An arginine on the target's first helix offers a positive charge in the middle of a site otherwise rich in leucines and tyrosines. The target is a bacterial HEPN domain-containing protein, and its partner here is a 72-residue minibinder with three helices. All structures and binding effects below are inferred by computation; none has been observed experimentally.

Target sequence: MEEKKKELALYRLKQAEETFDEAEFLLNGKKSPRAVINRIYYSMFYAVLALLIFEPYSSSKHSGVLSYFNVRFIKDGIFTTEMGEAINTAFEIRQRGDYKEYVELTSEQVEPFLEKTEKFIKEVKSYLQAKSLI

Starting binder: GEEEQRAFFAIATVSVQTDADMLGYSYADPPEQVIAIARQEFLPLLGEEMYQEFLAFFRREMREQVAEAAAQ

This is the structural model for those sequences.
């Protein structure tokens, strides 16, 4: 089971990195800011899934993942509040687009998330490496 | 143990849901495209017997989530 967890965590970190590369490609290609923020959010979310494989997290619901991350990793000070703000803000921007069709999203609003997302993935990977989980 | 395996299956279920959502597939009453994602990602990792256990778990969780949504 531990070897399977490690393999899944590495796979999810790879997906986080590939999704980040896609977000960067879309932004550089001047594609829809909504498409870019979607990829930004999923990139960070895949990284969080890699964390949770080693946690006593047992819910099969997508909605519980961010709540668990915010309490276990942000509120407790394991990761910076800036990391929590990055994924939570990306989630809200994505969710508002689903409920508020009048909200206009610009490349200028989305571009700062690229560096934040890259750092997010690196910090998660560093944490898992420091714990010898990967 | 069984508790550890169920926790692994739970996070694997969220993983498949995430992949499906990013690709624009519904995963409630999952279509064949979502089952194919699950198979591609988890059959090699789990082997045939454990993969079939995971797939059964995944289908039950999706049915439960659909039933919960319908009750609201």
């Amino acid at each position: 089971m531990e070897e399977k967890k490690k393999e899944l965590a590495l796979y999810r970190l790879k997906q986080a990195e590939e999704t980040f590369d896609e977000a960067e490609f879309l932004l550089n290609g001047k594609k829809s800011p909504r498409a870019v923020i979607n990829r930004i959010y999923y990139s960070m979310f895949y990284a969080v899934l890699a964390l949770l494989i080693f946690e006593p997290y047992s819910s099969s619901k997508h909605s519980g993942v961010l709540s668990y991350f915010n309490v276990r990793f942000i509120k407790d000070g394991i990761f910076t509040t800036e990391m929590g703000e990055a994924i939570n803000t990306a989630f809200e921007i994505r969710q508002r687009g689903d409920y508020k069709e009048y909200v206009e999203l610009t490349s200028e609003q989305v571009e700062p998330f690229l560096e934040k997302t890259e750092k997010f993935i690196k910090e998660v990977k560093s944490y898992l490496q420091a714990k010898s989980l990967i | 143990g069984e508790e550890e395996q169920r926790a692994f299956f739970a996070i694997a279920t969220v993983s498949v849901q995430t992949d499906a959502d990013m690709l624009g597939y519904s995963y409630a009453d999952p279509p064949e495209q979502v089952i194919a994602i699950a198979r591609q990602e988890f059959l090699p990792l789990l082997g045939e017997e454990m993969y079939q256990e995971f797939l059964a778990f995944f289908r039950r969780e999706m049915r439960e989530q659909v039933a919960e949504a319908a009750a609201q």

That arginine is target Arg12. The binder's first helix runs past it, reaching from target Met1 to target Tyr42 and Tyr46. Its second helix also meets Arg12, while its third lies against the target loop carrying Ser60 and Lys61. Each candidate edits the binder and is compared with the reference, the best design so far, which initially is the starting binder.

## Candidate 1

Thr13Leu, in the first helix, is predicted to be damaging. Leucine rests against target Ser60 as threonine does, but binder Gln17 loses its hydrogen bond to that serine's backbone. A larger, greasy side chain may sit poorly beside this polar loop.

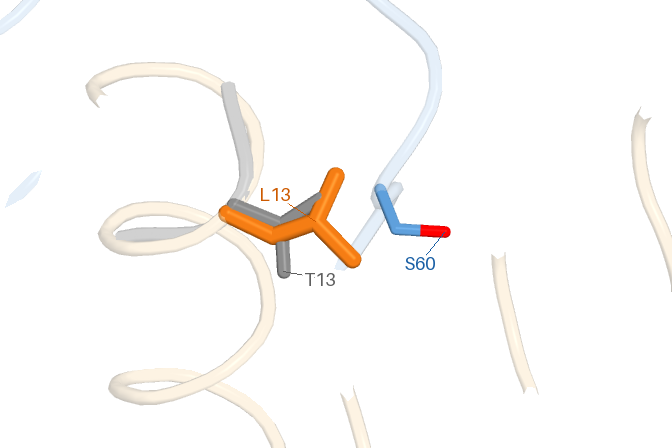
Thr13Leu beside target Ser60, with the old side chain in gray, the new one in orange and the target in blue. Dashes in these pictures mark polar contacts in a single prediction; the text counts only contacts that most of the models share.

## Candidate 2

Glu4Tyr and Thr13Asp, both in the first helix, have a negative predicted effect. Glu4 touches target Met1 and forms a salt bridge with target Lys5, whereas tyrosine finds no lasting partner. Asp13 still meets target Ser60, and binder Glu41 loses its hydrogen bond to target Tyr11. The missing salt bridge is a plausible cost, though the edits cannot be separated.

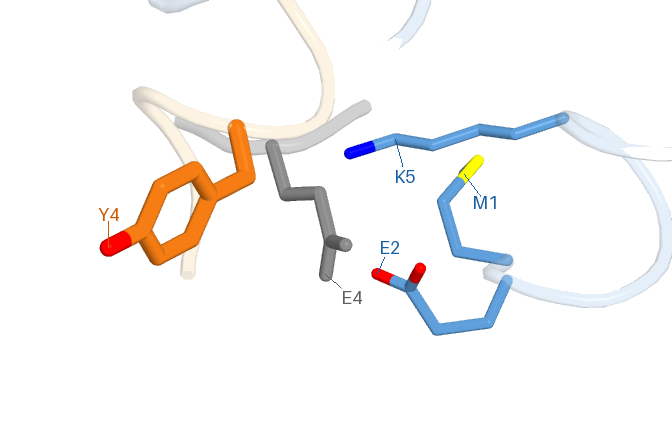
Glu4Tyr with target Met1, Glu2 and Lys5.

## Candidate 3

For Ala7Gln with Met22Leu, at opposite ends of the first helix, the predicted effect is positive. Ala7 only grazes the target loop, while the longer glutamine lies against its Pro56 and Ser58. Leu22 keeps methionine's contacts with target Tyr42 and Tyr46 and adds target Arg39. Either edit could help by filling out the interface, and both pass into the new reference.

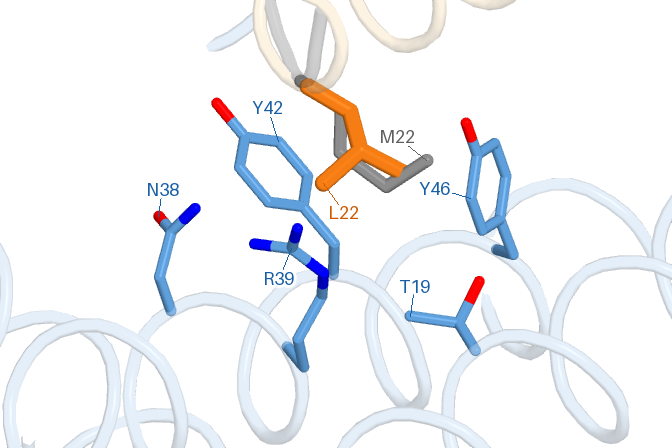
Met22Leu among target Thr19, Asn38, Arg39, Tyr42 and Tyr46.

## Candidate 4

Asp21Ser, late in the first helix, is predicted to be tolerated, with no real gain. In the reference, Asp21 simply leans on target Tyr42, and the shorter serine hardly reaches that ring. The contact therefore seems to contribute little. The reference keeps aspartate.

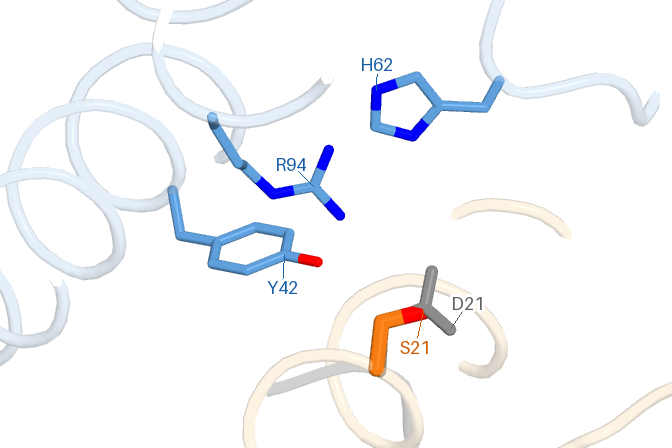
Asp21Ser with target Tyr42, His62 and Arg94.

## Candidate 5

Ile35Glu, in the second helix, is predicted to be advantageous. Neither side chain makes steady contact with the target, and binder Ile11 even slips off target Leu49, so the contacts do not explain the gain. Glutamate might suit the binder's own surface or overall charge better. Glu35 is carried forward.

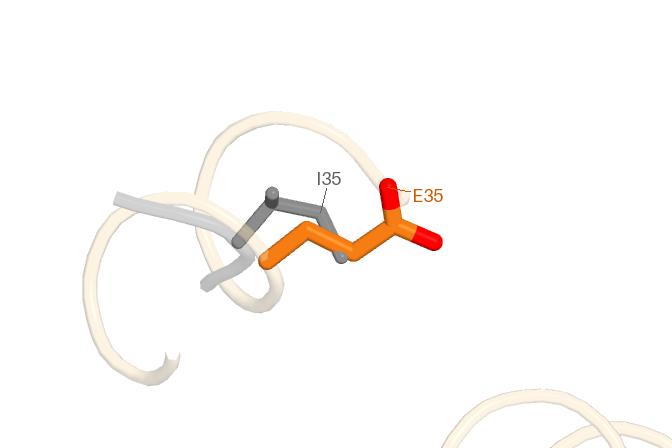
Ile35Glu, with no target residue near enough to draw.

## Candidate 6

The predicted effect of Gln5Arg, early in the first helix, is neutral. Both long side chains lie against target Met1, which binder Met50 now touches too. The added charge finds no partner, and the reference stands.

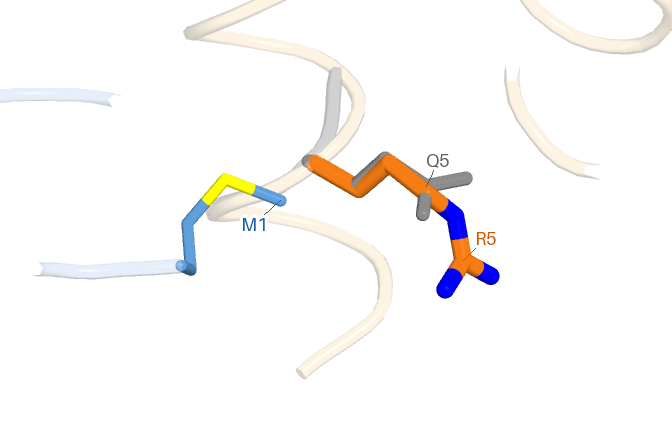
Gln5Arg beside target Met1.

## Candidate 7

Phe8Ile, in the first helix, is predicted to be severely damaging. The phenylalanine ring spans target Met1, Lys4, Lys5 and Leu8, but isoleucine reaches only Met1 and Lys5. Binder Leu45 also shifts from target Lys4 and Glu7 to Leu8.

Binder Asp21 regains a hydrogen bond to target Tyr42 and a salt bridge to target Arg94, without rescuing the design. The likely lesson is that this patch, formed partly by the hydrocarbon stems of lysines, needs a broad ring to cover it.

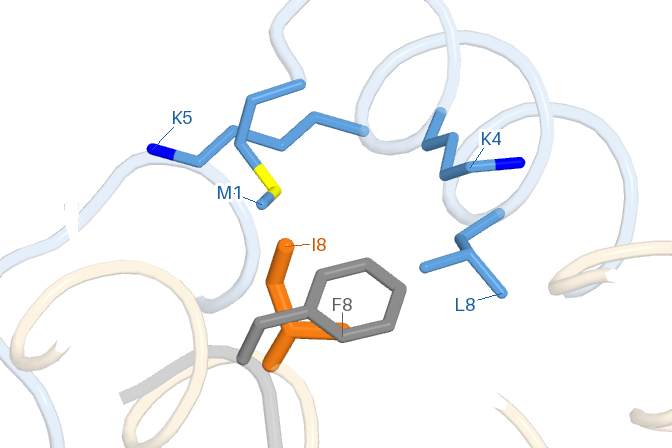
Phe8Ile against target Met1, Lys4, Lys5 and Leu8.

## Candidate 8

Ile11Leu and Leu22Glu, both in the first helix, give a negative predicted effect. Leu11 retains contact with target Leu52, Ile53 and Tyr57. The new glutamate gains a salt bridge to target Arg39 and hydrogen bonds with target Tyr42 and Tyr46, but approaches the target's own Glu22. Repulsion and the cost of stripping water from a charge may outweigh those bonds, although the altered shape at position 11 could also be responsible.

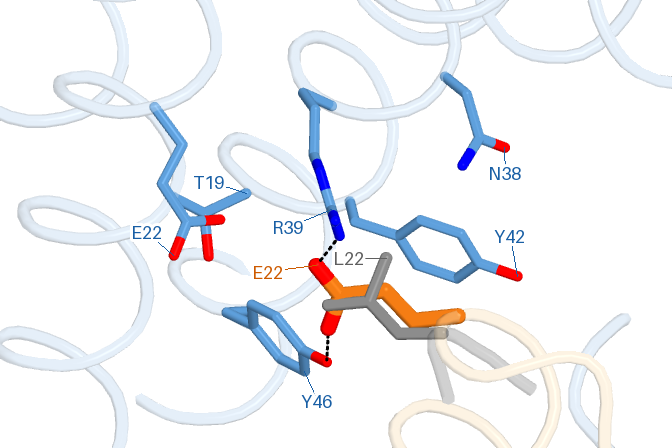
Leu22Glu among target Thr19, Glu22, Asn38, Arg39, Tyr42 and Tyr46.

## Candidate 9

With Phe8Val and Ala10Leu in the first helix, the predicted effect is strongly negative. Valine, like isoleucine, loses target Lys4 and Leu8. Leu10 extends from target Ser58 to Ser60, while binder Gln7 leaves target Pro56 and Ser58. Given candidate 7, removing the ring could be explanation enough, but Leu10 may add to the harm.

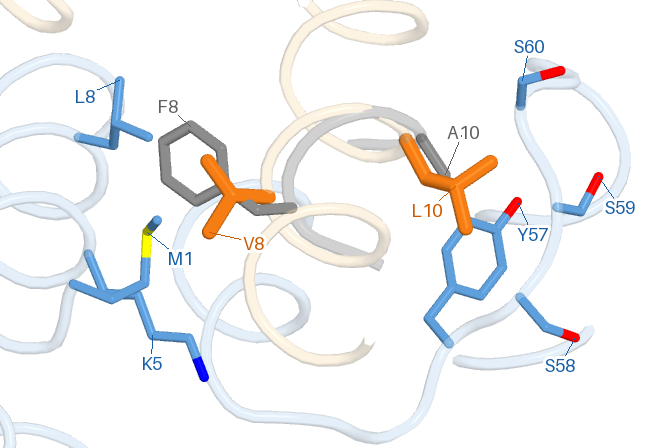
Phe8Val and Ala10Leu with target Met1, Lys5, Leu8 and the loop from Tyr57 to Ser60.

## Candidate 10

Asp21Gln in the first helix and Glu41Tyr in the second are predicted to be tolerated together. Gln21 hydrogen-bonds to target Tyr42. Tyr41 gives up glutamate's salt bridge to target Arg12 and hydrogen bond to target Tyr11, instead lying against target Leu8 and Tyr11 and bonding to the backbone of target Glu7. The exchange appears roughly even, and neither edit is adopted.

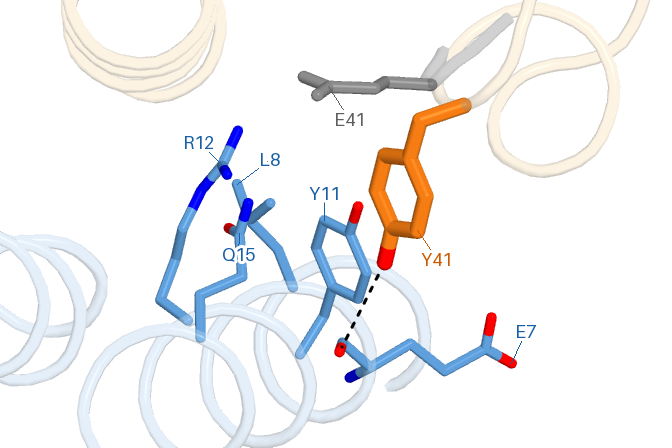
Glu41Tyr with target Glu7, Leu8, Tyr11, Arg12 and Gln15.

## Candidate 11

Tyr25Leu, in the loop after the first helix, has a neutral predicted effect. Neither residue engages the target consistently. Binder Ile11 recovers target Leu49, a contact that comes and goes without tracking the outcome. The reference is unchanged.

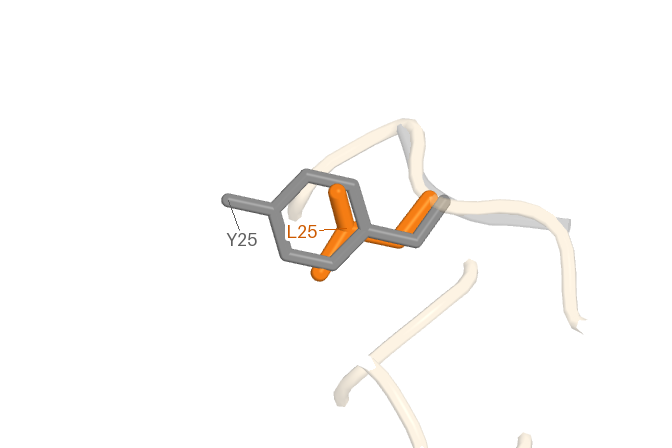
Tyr25Leu, with no target residue within drawing distance.

## Candidate 12

Combining Ala12Gly, midway along the first helix, with Tyr25Leu is predicted to be advantageous. Neither position holds a target contact before or after, yet binder Ile11 and Thr18 now reach target Leu49, and binder Leu45 reaches target Leu8.

Since Tyr25Leu alone is neutral, the gain points to Gly12, by itself or together with Leu25. Glycine usually destabilizes a helix, but removing a methyl group here may let neighboring side chains settle closer to the target. Both edits enter the reference.

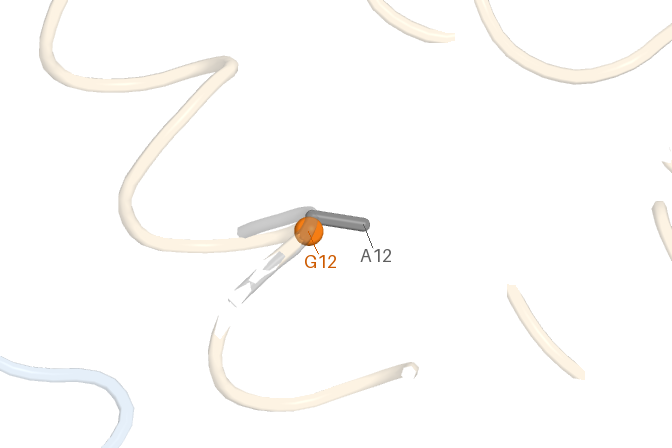
Ala12Gly, with no target residue close enough to show.

## Candidate 13

Ala10Val in the first helix and Gln65Tyr in the third have a strongly negative predicted effect. Gln65 hydrogen-bonds to the backbone and side chain of target Ser60 and rests on target Lys61; tyrosine keeps none of this. Val10 spreads across target Tyr57, Ser58 and Ser59, while binder Gln7 loses the first two. Broken hydrogen bonds and crowding at the loop are both credible causes.

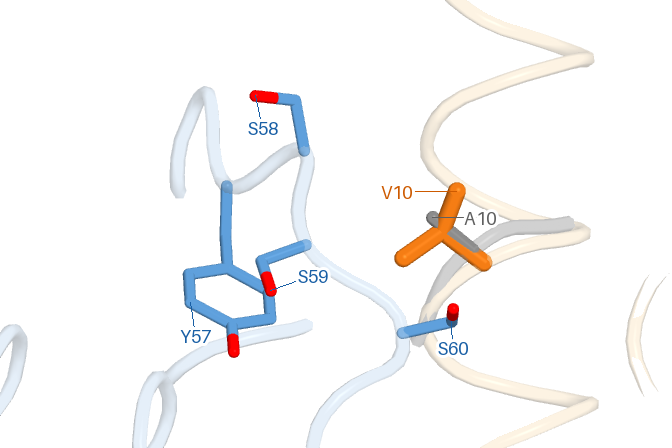
Ala10Val beside target Tyr57, Ser58, Ser59 and Ser60.

## Candidate 14

Ser15Tyr, in the middle of the first helix, is predicted to be highly damaging. Serine hydrogen-bonds to target Arg12. Tyrosine loses that bond, though it touches target Leu8, Arg12 and Leu49 and bonds to the Leu49 backbone. Binder Ile11 and Val14 both lose Leu49, suggesting that the ring wedges into a space suited to something small.

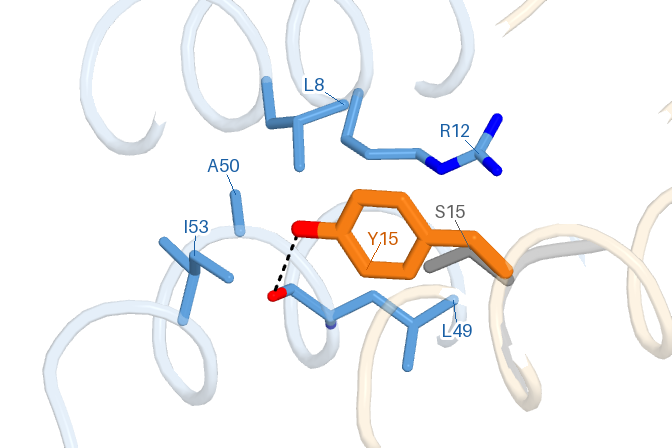
Ser15Tyr among target Leu8, Arg12, Leu49, Ala50 and Ile53.

## Candidate 15

The predicted effect of Phe8Asp in the first helix with Met50Phe in the third is strongly negative. The complex cannot be modelled reliably, so the new contacts are unknown. In the reference, both positions touch target Lys4. Replacing the ring with a small acid plausibly uncovers the patch seen in candidate 7, but Phe50 may contribute too.

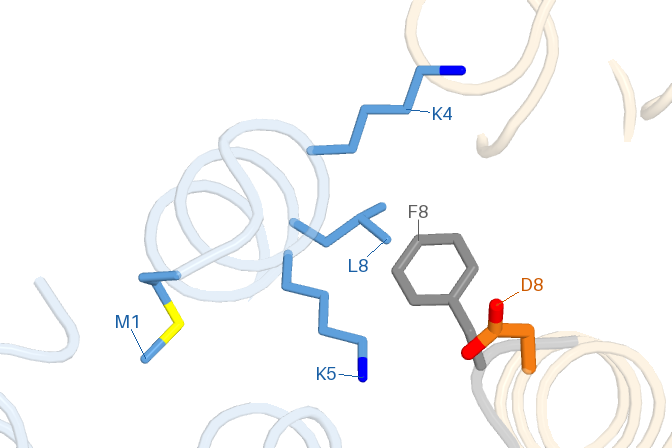
Phe8Asp with target Met1, Lys4, Lys5 and Leu8.

## Candidate 16

Ser15Arg in the first helix, paired with Leu46Phe in the loop after the second, is predicted to be severely damaging. Arg15 gains a hydrogen bond to target Gln15 but puts a positive charge beside target Arg12, which loses its salt bridge to binder Asp19. Phe46 meets target Lys4 as leucine does. Bulk at position 15, now with repulsion added, is the likelier culprit, though it is not isolated here.

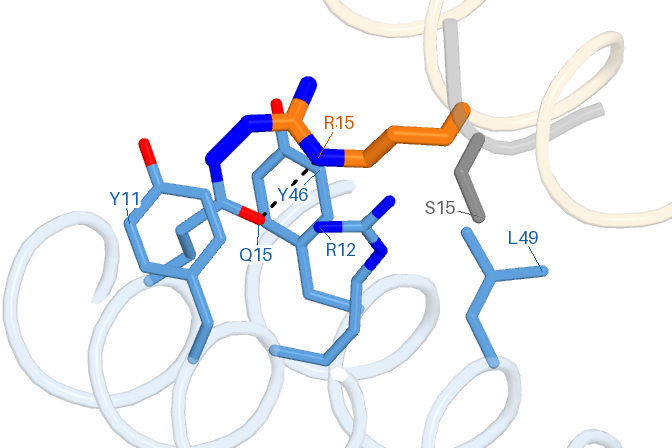
Ser15Arg among target Tyr11, Arg12, Gln15, Tyr46 and Leu49.

## Candidate 17

Glu4Asp and Gln7Leu, early in the first helix, produce a strongly negative predicted effect. The shorter Asp4 keeps the salt bridge to target Lys5 but loses close packing with it and with target Met1. Leu7 meets target Pro56, Tyr57 and Ser58, just as glutamine does. Leucine may suit that partly polar surface less well, but these modest contact changes do not account for so large a drop.

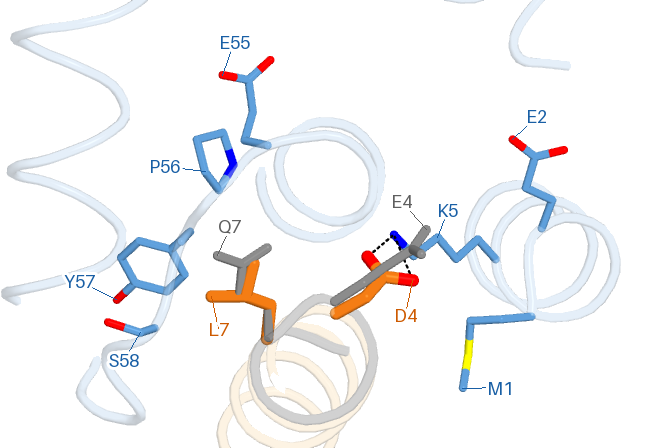
Gln7Leu and Glu4Asp with target Met1, Glu2, Lys5 and the loop from Glu55 to Ser58.

## Candidate 18

Gln5Met with Ala10Lys, both in the first helix, is predicted to be damaging. Met5 preserves the contact with target Met1. Lys10 stretches from target Ser58 to Ser60 and bonds to the Ser58 backbone, while binder Gln7 loses target Tyr57 and Ser58. Each larger residue tried at position 10 coincides with Gln7 losing loop contacts, which suggests competition for space, though a second edit is always present.

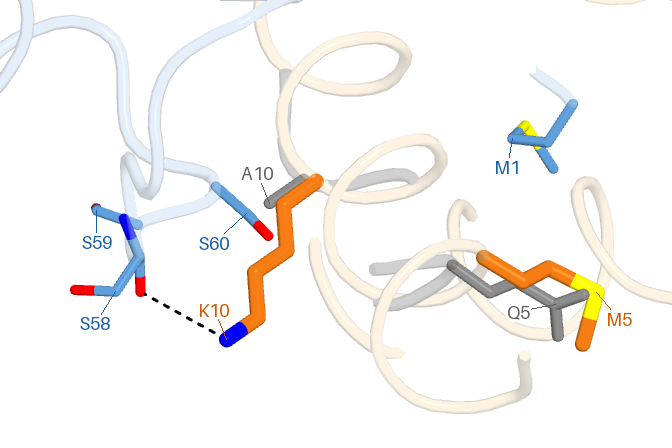
Ala10Lys and Gln5Met with target Met1, Ser58, Ser59 and Ser60.

## Candidate 19

For Asp19Gln in the first helix and Met50Tyr in the third, the predicted effect is strongly negative. No trustworthy arrangement of the complex emerges. In the reference, Asp19 forms a salt bridge with target Arg12 and hydrogen bonds with target Gln15 and Tyr46, and neutral glutamine cannot supply that charge. However, both candidates with an aromatic residue replacing Met50 defy confident modelling, so either edit could be responsible.

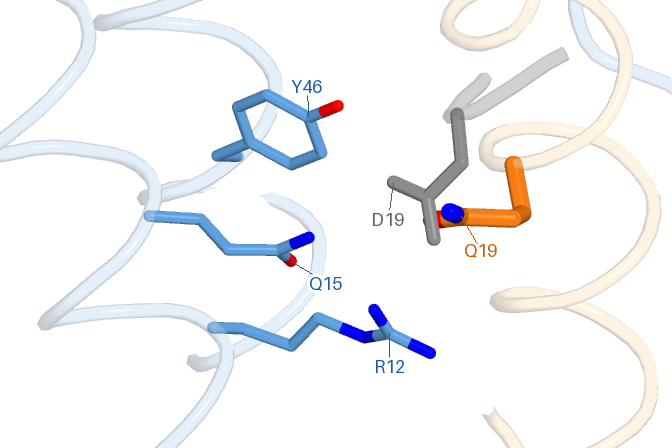
Asp19Gln laid onto the reference's pose, with target Arg12, Gln15 and Tyr46.

## The resulting design

The best design overall is candidate 12, carrying Ala7Gln, Ala12Gly, Met22Leu, Tyr25Leu and Ile35Glu. It is predicted to bind far better than the starting binder, and its interface is modelled with confidence.

Final binder: GEEEQRQFFAIGTVSVQTDADLLGLSYADPPEQVEAIARQEFLPLLGEEMYQEFLAFFRREMREQVAEAAAQ

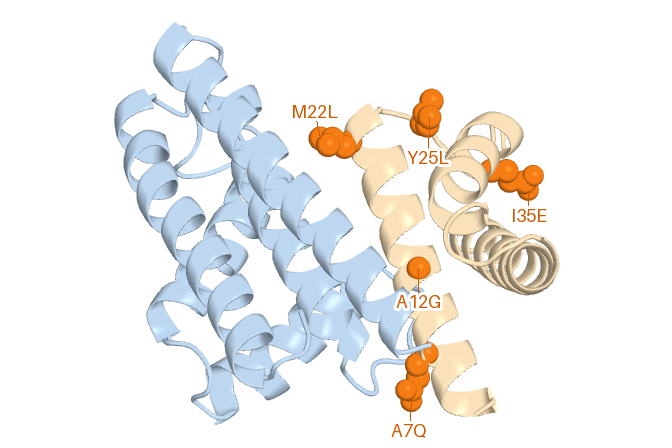
The whole final complex, with the target in pale blue, the binder in pale orange and the side chains that differ from the start as orange spheres.

## What this target wants

The predictions favor a first helix with a broad aromatic ring at position 8, covering target Met1, Lys4, Lys5 and Leu8, and a small polar residue at position 15, beside target Arg12. Single edits support both preferences. Binder Ile11, Val14 and Thr18 supply compact packing around target Leu49. With less certainty, because the edits come in pairs, the predictions favor leucine at 22 against the target's tyrosines and acids at 4 and 19 facing target Lys5 and Arg12.

Along the target's serine-rich loop, the favored binder residues are glutamines at 7 and 65, alanine at 10 and threonine at 13, with Gln17 bonding to the Ser60 backbone. Binder positions 5 and 21 appear more forgiving. Away from direct contact, the predictions favor Glu35, and Gly12 in combination with Leu25.

They argue against shrinking position 8 or enlarging position 15 and, more tentatively, against bulk at 10, aromatics at 50 or 65, and an acid at 22. On this target, extra contacts seem to offer little predicted benefit when they disturb the packing already in place.